Mutating an antibody Fv against CRADD

The target is death domain-containing protein CRADD isoform X2 from Dasyatidae: MEPKQRRILRRLRLELADQLRVEQLVQYLYQERVVSQNFLEELEAEPVSVRRTLKLLDYLPGRGPRAFAAFIESLRDEFPWLCRRLEEEERAEDEPEPPEDGLLWLTYKTRL

The starting Fv, with heavy and light chains each numbered sequentially: VH: EVQLVQSGAEVKKPGASVKVSCKASGYTFTAKYMYWVRQAPGQGLEWIGEIDPLTGRTNFNEKFKSRATLTVDTSTSTAYLELSSLRSEDTAVYYCARGPDSDYWGQGTLVTVSS VL: DIQMTQSPSSLSASVGDRVTITCKASQNILNPVAWFQQKPGKAPKGLIRSASTLQSGVPSRFSGSGSGTDFTLTISSLQPEDFATYYCQQSYSSSLTFGQGTKVEIK

In silico complex, binder last:
């Protein structure tokens, strides 16, 4: 997964956790070989919907260069507003994060 | 700055078609969905449809699906709404609006349908 | 299609009043709800997205809340420039719909 795509998932993490029901996505993601059978079993063992969503979001970055596009496509029918949101975020220019208040900002800033 | 500049007002007869343009500037045109909304005089907002400028994919309000066509010209960063078989109740101000969540709007285009 | 029903259709209020406008969805739609302000003769202006997120440049006296079927726009202290018509909009489905609008008038 590309660095920009990882940043988008991090930036939208709470919005996605609040809105997704991942059980509607996982069969498509399995078909596209983005999720494994073991991962499906781990999800089914998690009773809390928000935690199932977070598990998927933590899993996707390690699933190859097509994982983000497959995730977007899995949303199109049942979560069209999230599909549009992610499409627009990926197509936007990747701007530097604004300065954080605190000491760590100096180590992350590379331009402005 | 982001701007959406629409074509001028039009007067049409019933049964005709109208094509409203929306020229975008200040952002990457293919990065954001374009929405179309209308407002009849003294009435509320009515969503017509949307287009993804990158893929050409559209979704419509069922009320307009048979009469509305949404297109884009990416070389001029311009979106178009064409509405056919016009009736007097199609008299309205037509707006384009940019995603996400319609954060920028065109100035509106008055279309008047009268005999 | 998902219907969005606003209440009230109109209200009269004074500068400084707290104003609450509600929007009810015909089914559970989570929280992809936006709010817009429109003044006569002008295009609408976005205020709120995703039920509660303020759009850039919108004064902090505006706030939104809700999830599921019931959504609220609140103006904590009404200002002279806030007399306008307000609309909610759902983007939960691929067919977006607006509420019928709420006109806020000076008392």
């Amino acid at each position: 997964m590309e660095p920009k795509q990882r940043r988008i998932l991090r930036r939208l993490r709470l919005e996605l956790a609040d809105q997704l029901r991942v059980e509607q996505l996982v069969q498509y993601l399995y078909q596209e070989r983005v999720v494994s059978q073991n991962f499906l079993e781990e999800l089914e063992a998690e009773p809390v919907s928000v935690r199932r969503t977070l598990k998927l979001l933590d899993y996707l970055p390690g699933r190859g260069p097509r994982a983000f596009a497959a995730f977007i496509e899995s949303l199109r029918d049942e979560f069209p507003w999230l599909c549009r949101r992610l499409e627009e975020e990926e197509r936007a220019e990747d701007e530097p994060e604004p300065p954080e208040d605190g000491l760590l900002w100096l180590t992350y800033k590379t331009r402005l | 700055e982001v701007q959406l500049v629409q074509s001028g007002a039009e007067v049409k007869k019933p049964g005709a078609s109208v094509k409203v343009s929306c020229k975008a500037s200040g952002y990457t045109f293919t990065a954001k969905y374009m929405y179309w909304v209308r407002q009849a005089p003294g009435q509320g907002l009515e969503w017509i449809g949307e287009i993804d400028p990158l893929t050409g994919r559209t979704n419509f309000n069922e009320k307009f699906k048979s009469r509305a066509t949404l297109t884009v010209d990416t070389s001029t960063s311009t979106a178009y709404l064409e509405l056919s078989s016009l009736r007097s109740e199609d008299t309205a101000v037509y707006y384009c609006a940019r995603g996400p969540d319609s954060d920028y709007w065109g100035q509106g285009t008055l279309v008047t349908v009268s005999s | 299609d998902i219907q969005m029903t606003q209440s009230p259709s109109s209200l009269s209020a004074s500068v400084g009043d707290r104003v609450t406008i509600t929007c009810k969805a015909s089914q559970n739609i989570l929280n992809p709800v936006a709010w817009f302000q429109q003044k006569p003769g002008k295009a609408p202006k976005g205020l709120i997205r995703s039920a509660s997120t303020l759009q850039s440049g919108v004064p902090s006296r505006f706030s939104g809340s809700g999830s599921g079927t019931d959504f609220t726009l609140t103006i904590s202290s009404l200002q002279p420039e806030d007399f306008a018509t307000y609309y909610c909009q759902q983007s939960y489905s691929s067919s977006l719909t607006f509420g019928q609008g709420t006109k806020v008038e000076i008392k």

Every structure and binding outcome described here is predicted by computer rather than measured.

1. Would light S93->N hurt how this binder sticks to the target? Yes, it is predicted to hurt. Serine and asparagine both only graze target P80 and R84. Elsewhere, light N31 loses its hydrogen bond to target D18 and its packing against target Q19, but the contacts give no sure cause. The starting design remains the template.

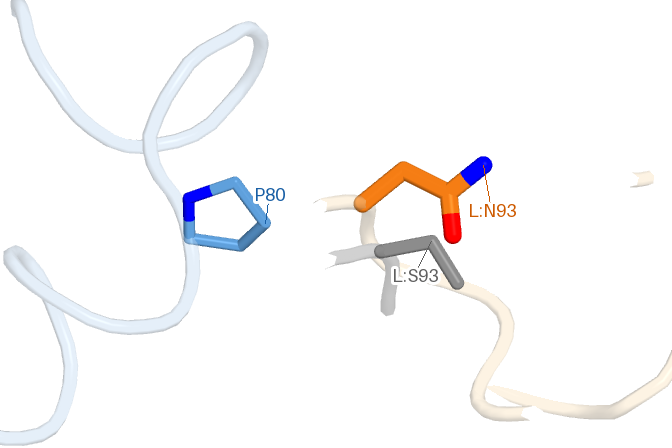
Light S93->N beside target P80, with the old side chain gray, the new one orange and the target blue. In every panel, a dashed line is a polar contact in that particular model; the text counts only contacts that most of the models share.

2. How does light P32->I look for binding? Promising: predicted binding improves. Both residues rest against target W81, and the branched isoleucine may fit the indole ring better. Heavy E50 stops packing against target R84, and light N31 loses the same contacts as in the first mutant, so those seem dispensable. This mutant becomes the template.

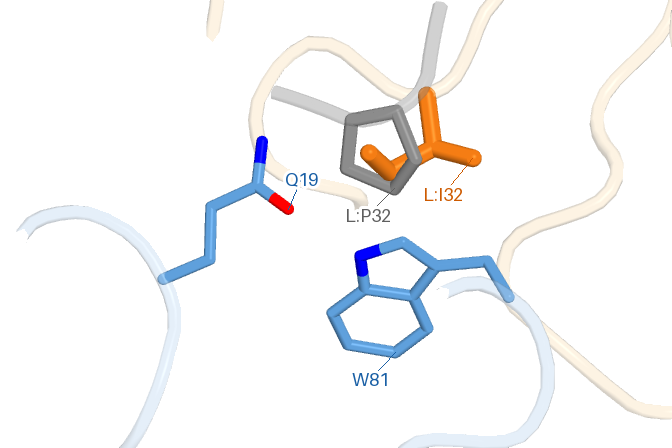
Light P32->I with target Q19 and W81.

3. Does light Y92->S make a stronger binder, a weaker binder, or no change? A much weaker one, as modelled. Tyrosine lies against target W81, whereas serine makes a backbone hydrogen bond to it. The pose shifts: heavy Y35 and E50 gain contacts, while heavy A31, K32 and Y33 lose packing against target R91, E88 and E87, respectively. The aromatic ring probably helps hold the Fv in position. The template is kept.

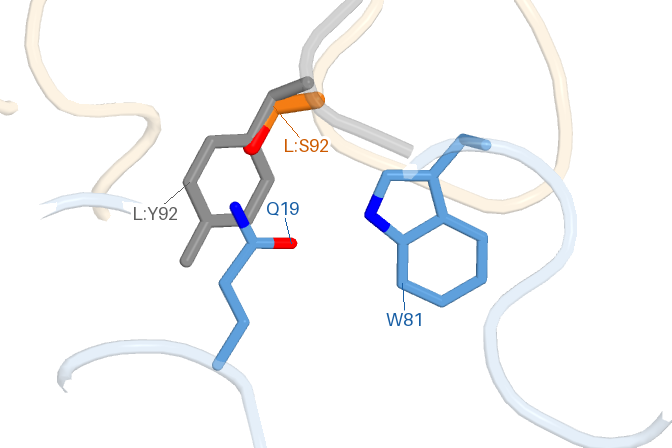
Light Y92->S with target Q19 and W81, the old binder laid onto the new pose.

4. Is heavy P100->F with light S93->D a downgrade from the template? No, it is a predicted upgrade. Proline only skims target R84 and E88, but phenylalanine packs against target R84, R85 and E88, plausibly along their hydrocarbon stems, and makes a backbone hydrogen bond to that glutamate. Light D93 stays as peripheral as the serine was. Heavy Y33 also gains packing against target E88, and light S94 a backbone hydrogen bond to target R84. This mutant alone cannot divide the credit, and both mutations enter the template.

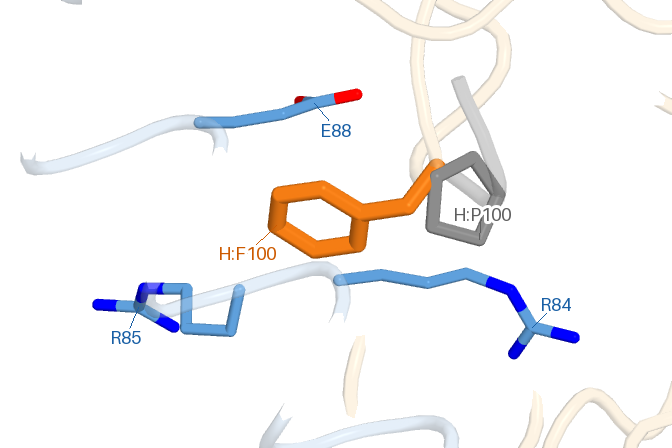
Heavy P100->F with target R84, R85 and E88.

5. Would heavy G56->D with light D93->S hurt binding? No, no real effect is expected. Heavy position 56 makes no lasting target contact either way. Restoring light S93 keeps the faint contact with target P80 and R84, though light S94 loses its backbone hydrogen bond. This hints that heavy F100 supplied most of the preceding gain. The template stays, with light D93.

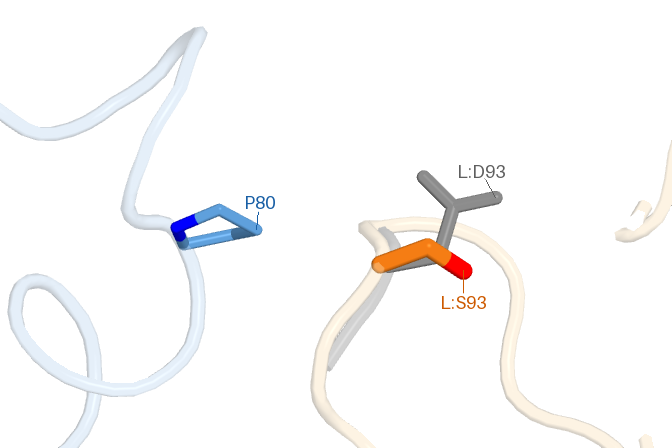
Light D93->S beside target P80.

6. How does heavy K32->Y with heavy G56->D look for binding? Poor; computed binding deteriorates. The template's lysine both leans on target E88 and forms a salt bridge with it, while neutral tyrosine keeps only the packing. Heavy position 56 again has no stable partner, so the lost charge pair is the likelier cause. Neither mutation is kept.

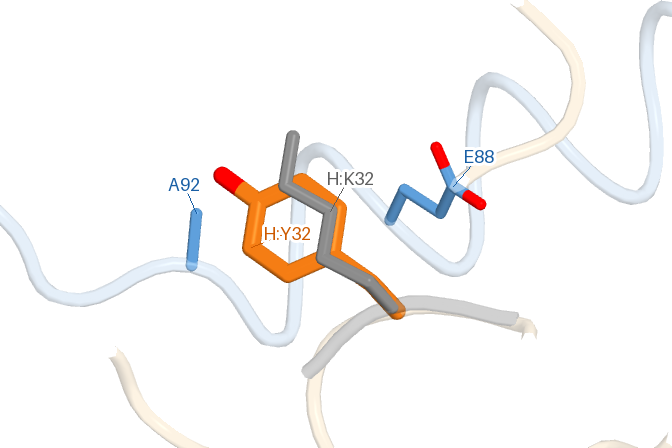
Heavy K32->Y with target E88 and A92.

7. Where does heavy Y35->D with heavy E50->P belong: stronger, weaker or unchanged? Weaker, by prediction. The salt bridge to target R84 moves from heavy position 50, where proline hardly reaches the arginine, to heavy position 35, where tyrosine had only brushed it. Heavy G99 gains a backbone hydrogen bond to that arginine as light S91 loses one. Heavy K32 also loses its bridge to target E88, and light L30 its packing against target W81. Relocating the acid apparently fails to offset these disturbances, and the template stands.

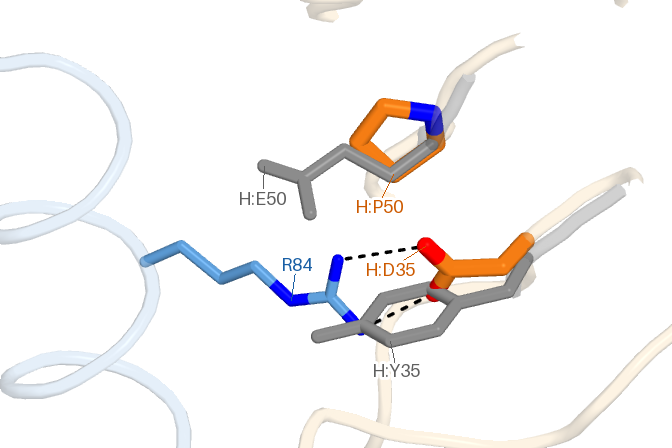
Heavy Y35->D and E50->P with target R84, the old binder laid onto the new pose.

8. Should heavy K32->Y alone be considered a downgrade? Yes, a predicted downgrade. Packing against target E88 survives, but the salt bridge goes. With the mutation now isolated, the inference is firmer that this position benefits from a positive charge facing the glutamate. The template keeps its lysine.

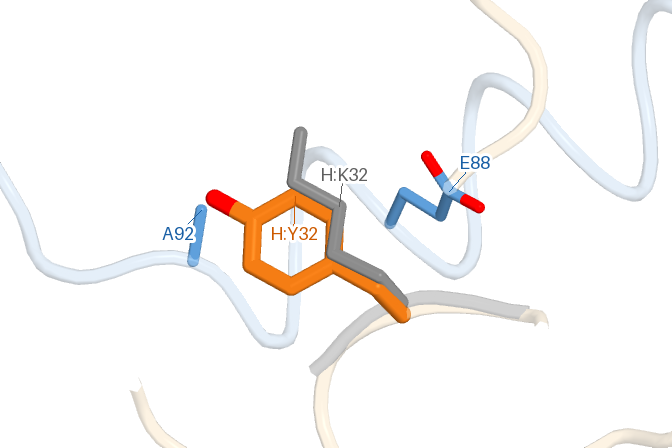
Heavy K32->Y beside target E88 and A92.

9. Would heavy K32->Y with light V33->L loosen the binder's hold? Yes, it is expected to. Tyrosine again touches target E88 without pairing with its charge. Neither valine nor leucine at light position 33 has a steady target contact, and the added mutation brings no rescue. Both are dropped.

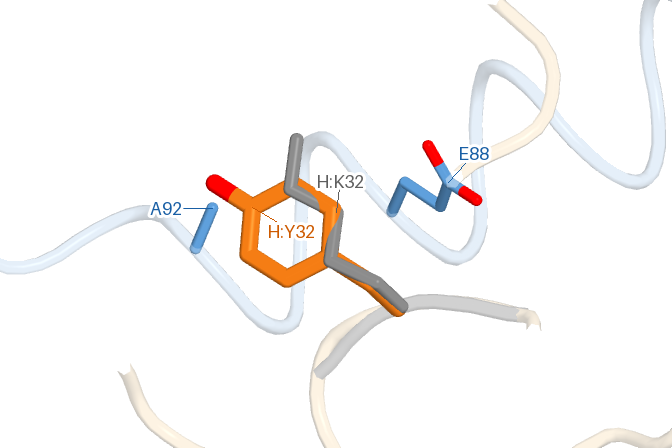
Heavy K32->Y shown with target E88 and A92.

10. How does heavy G99->K look for binding? Very poor; modelled binding deteriorates sharply. Glycine just grazes target E88, while lysine finds no consistent partner and the Fv adopts a different pose. A nearby acid does not guarantee a salt bridge: this loop may need glycine's small size or backbone freedom. The template is unchanged.

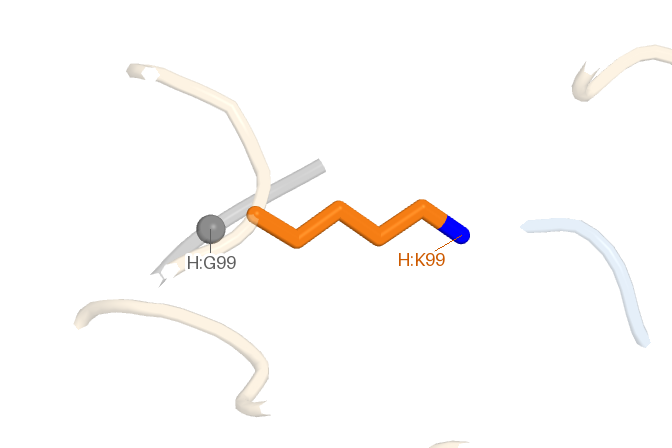
Heavy G99->K, the old binder laid onto the new pose, with no target residue close enough to draw.

11. Is light V33->L with light D93->S stronger, weaker or no different? About the same in predicted strength. Light position 33 still lacks a stable contact, and light position 93 still only skims target P80 and R84. Light S94 again gives up its backbone hydrogen bond to target R84, which suggests that bond adds little. The template is retained.

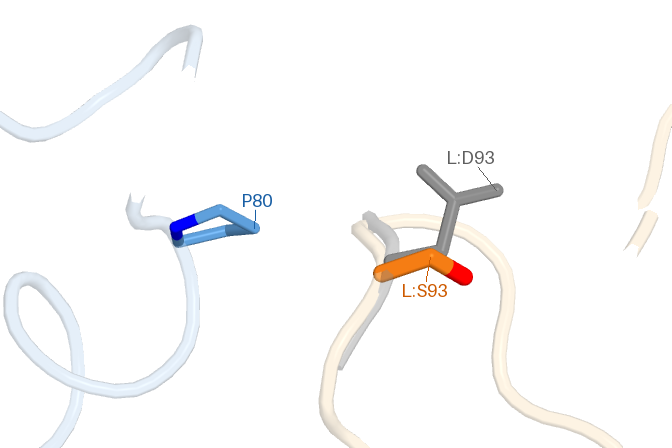
Light D93->S with target P80.

12. Is heavy E50->R a downgrade from the template? Yes, a large one is predicted. Glutamate forms a salt bridge with target R84, whereas arginine presses a second positive charge against it. Light S94 also loses its contacts with target P80 and R84. Turning attraction into repulsion probably explains the drop, and the glutamate stays.

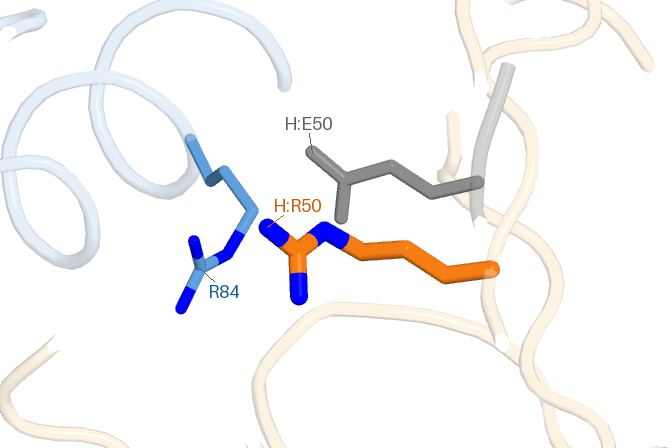
Heavy E50->R with target R84.

13. Would heavy A31->K with heavy L54->W hurt how the binder sticks? Yes, it is predicted to hurt badly. Both positions pack against target R91 before and after. The lysine even adds a hydrogen bond to that residue's backbone and a salt bridge to target E93. These contacts do not explain the loss, and neither mutation can be blamed separately. Neither is carried forward.

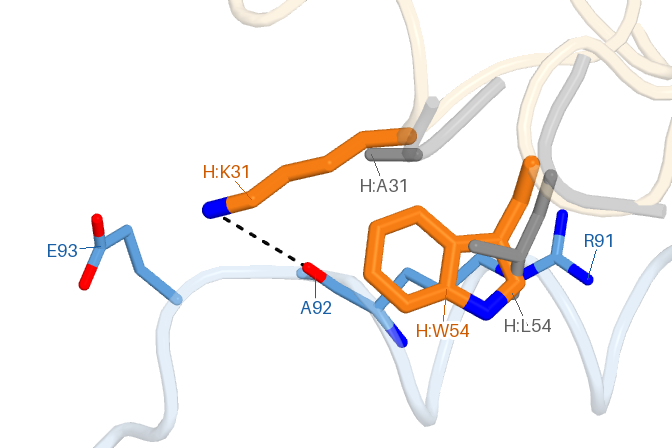
Heavy A31->K and L54->W with target R91, A92 and E93.

14. How does light L30->R look for binding? Poor; predicted binding weakens. Leucine nestles against target Q19 and W81. Arginine instead hydrogen-bonds to the backbone of target Q19 and brings its charge near target R21. Light N31 and S91 lose their hydrogen bonds, although heavy E50 regains packing against target R84. Lost nonpolar contact and charge repulsion may both contribute. The template keeps leucine.

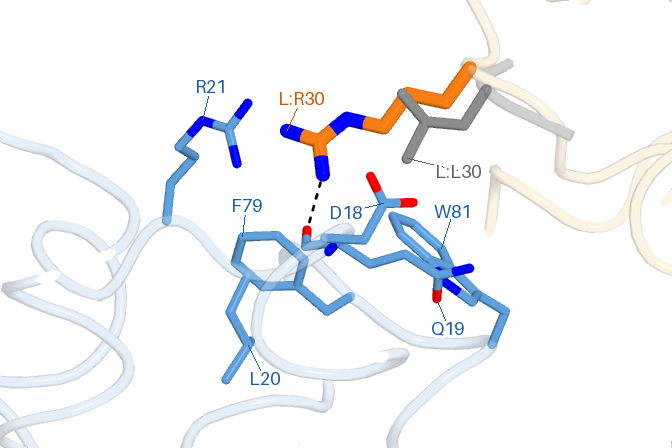
Light L30->R among target D18, Q19, L20, R21, F79 and W81.

15. Should heavy Y33->G with light S94->G count as a downgrade? Yes, a severe one in the prediction. In the template, heavy Y33 lies against target R84, E87 and E88 and hydrogen-bonds to both glutamates, while light S94 contacts target P80 and R84. The mutant cannot be placed reliably on the target, so its contacts are unknown. Losing the tyrosine ring is a plausible cause, but either glycine could also loosen its loop. Both mutations are discarded.

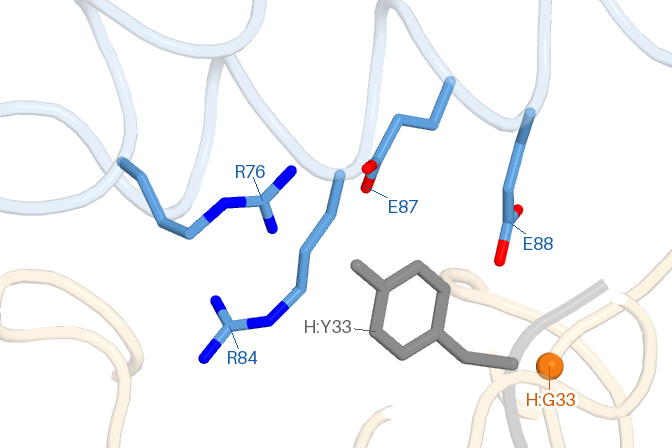
Heavy Y33->G with target R76, R84, E87 and E88, the mutant laid onto the template's pose.

The best design carries heavy P100->F, light P32->I and light S93->D, has a confidently modelled interface, and is predicted to bind far better than the start: VH: EVQLVQSGAEVKKPGASVKVSCKASGYTFTAKYMYWVRQAPGQGLEWIGEIDPLTGRTNFNEKFKSRATLTVDTSTSTAYLELSSLRSEDTAVYYCARGFDSDYWGQGTLVTVSS VL: DIQMTQSPSSLSASVGDRVTITCKASQNILNIVAWFQQKPGKAPKGLIRSASTLQSGVPSRFSGSGSGTDFTLTISSLQPEDFATYYCQQSYDSSLTFGQGTKVEIK

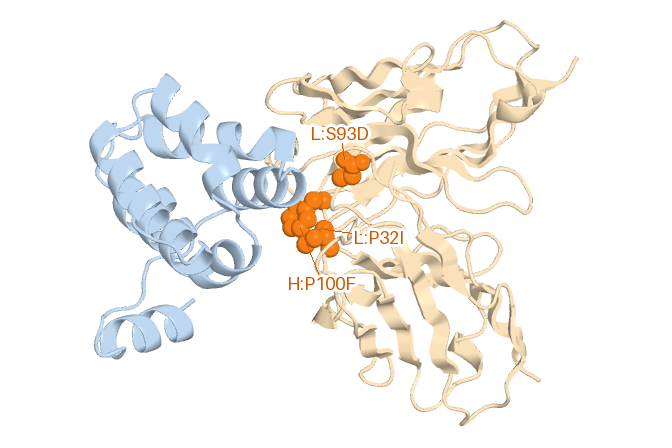
The final complex, with the target pale blue, the binder pale orange and the side chains that differ from the start as orange spheres.

The predictions favor a binder that surrounds target W81 with nonpolar and aromatic side chains, here light L30, I32 and Y92. Along the charged helix from target R84 to E88, they favor the broad rings of heavy Y33 and F100, together with matched charges: acidic heavy E50 for target R84 and basic heavy K32 for target E88. Target R91 is met by acidic heavy D52, which no mutant tests, and by heavy A31 and L54, which fare better than a bulkier pair. Heavy position 99 favors glycine over lysine, and light position 93 accepts serine or aspartate but does worse with asparagine.

The predictions argue against placing positive charges beside target R84 or R21, stripping aromatic rings from the interface, and assuming that an extra salt bridge or hydrogen bond must strengthen binding.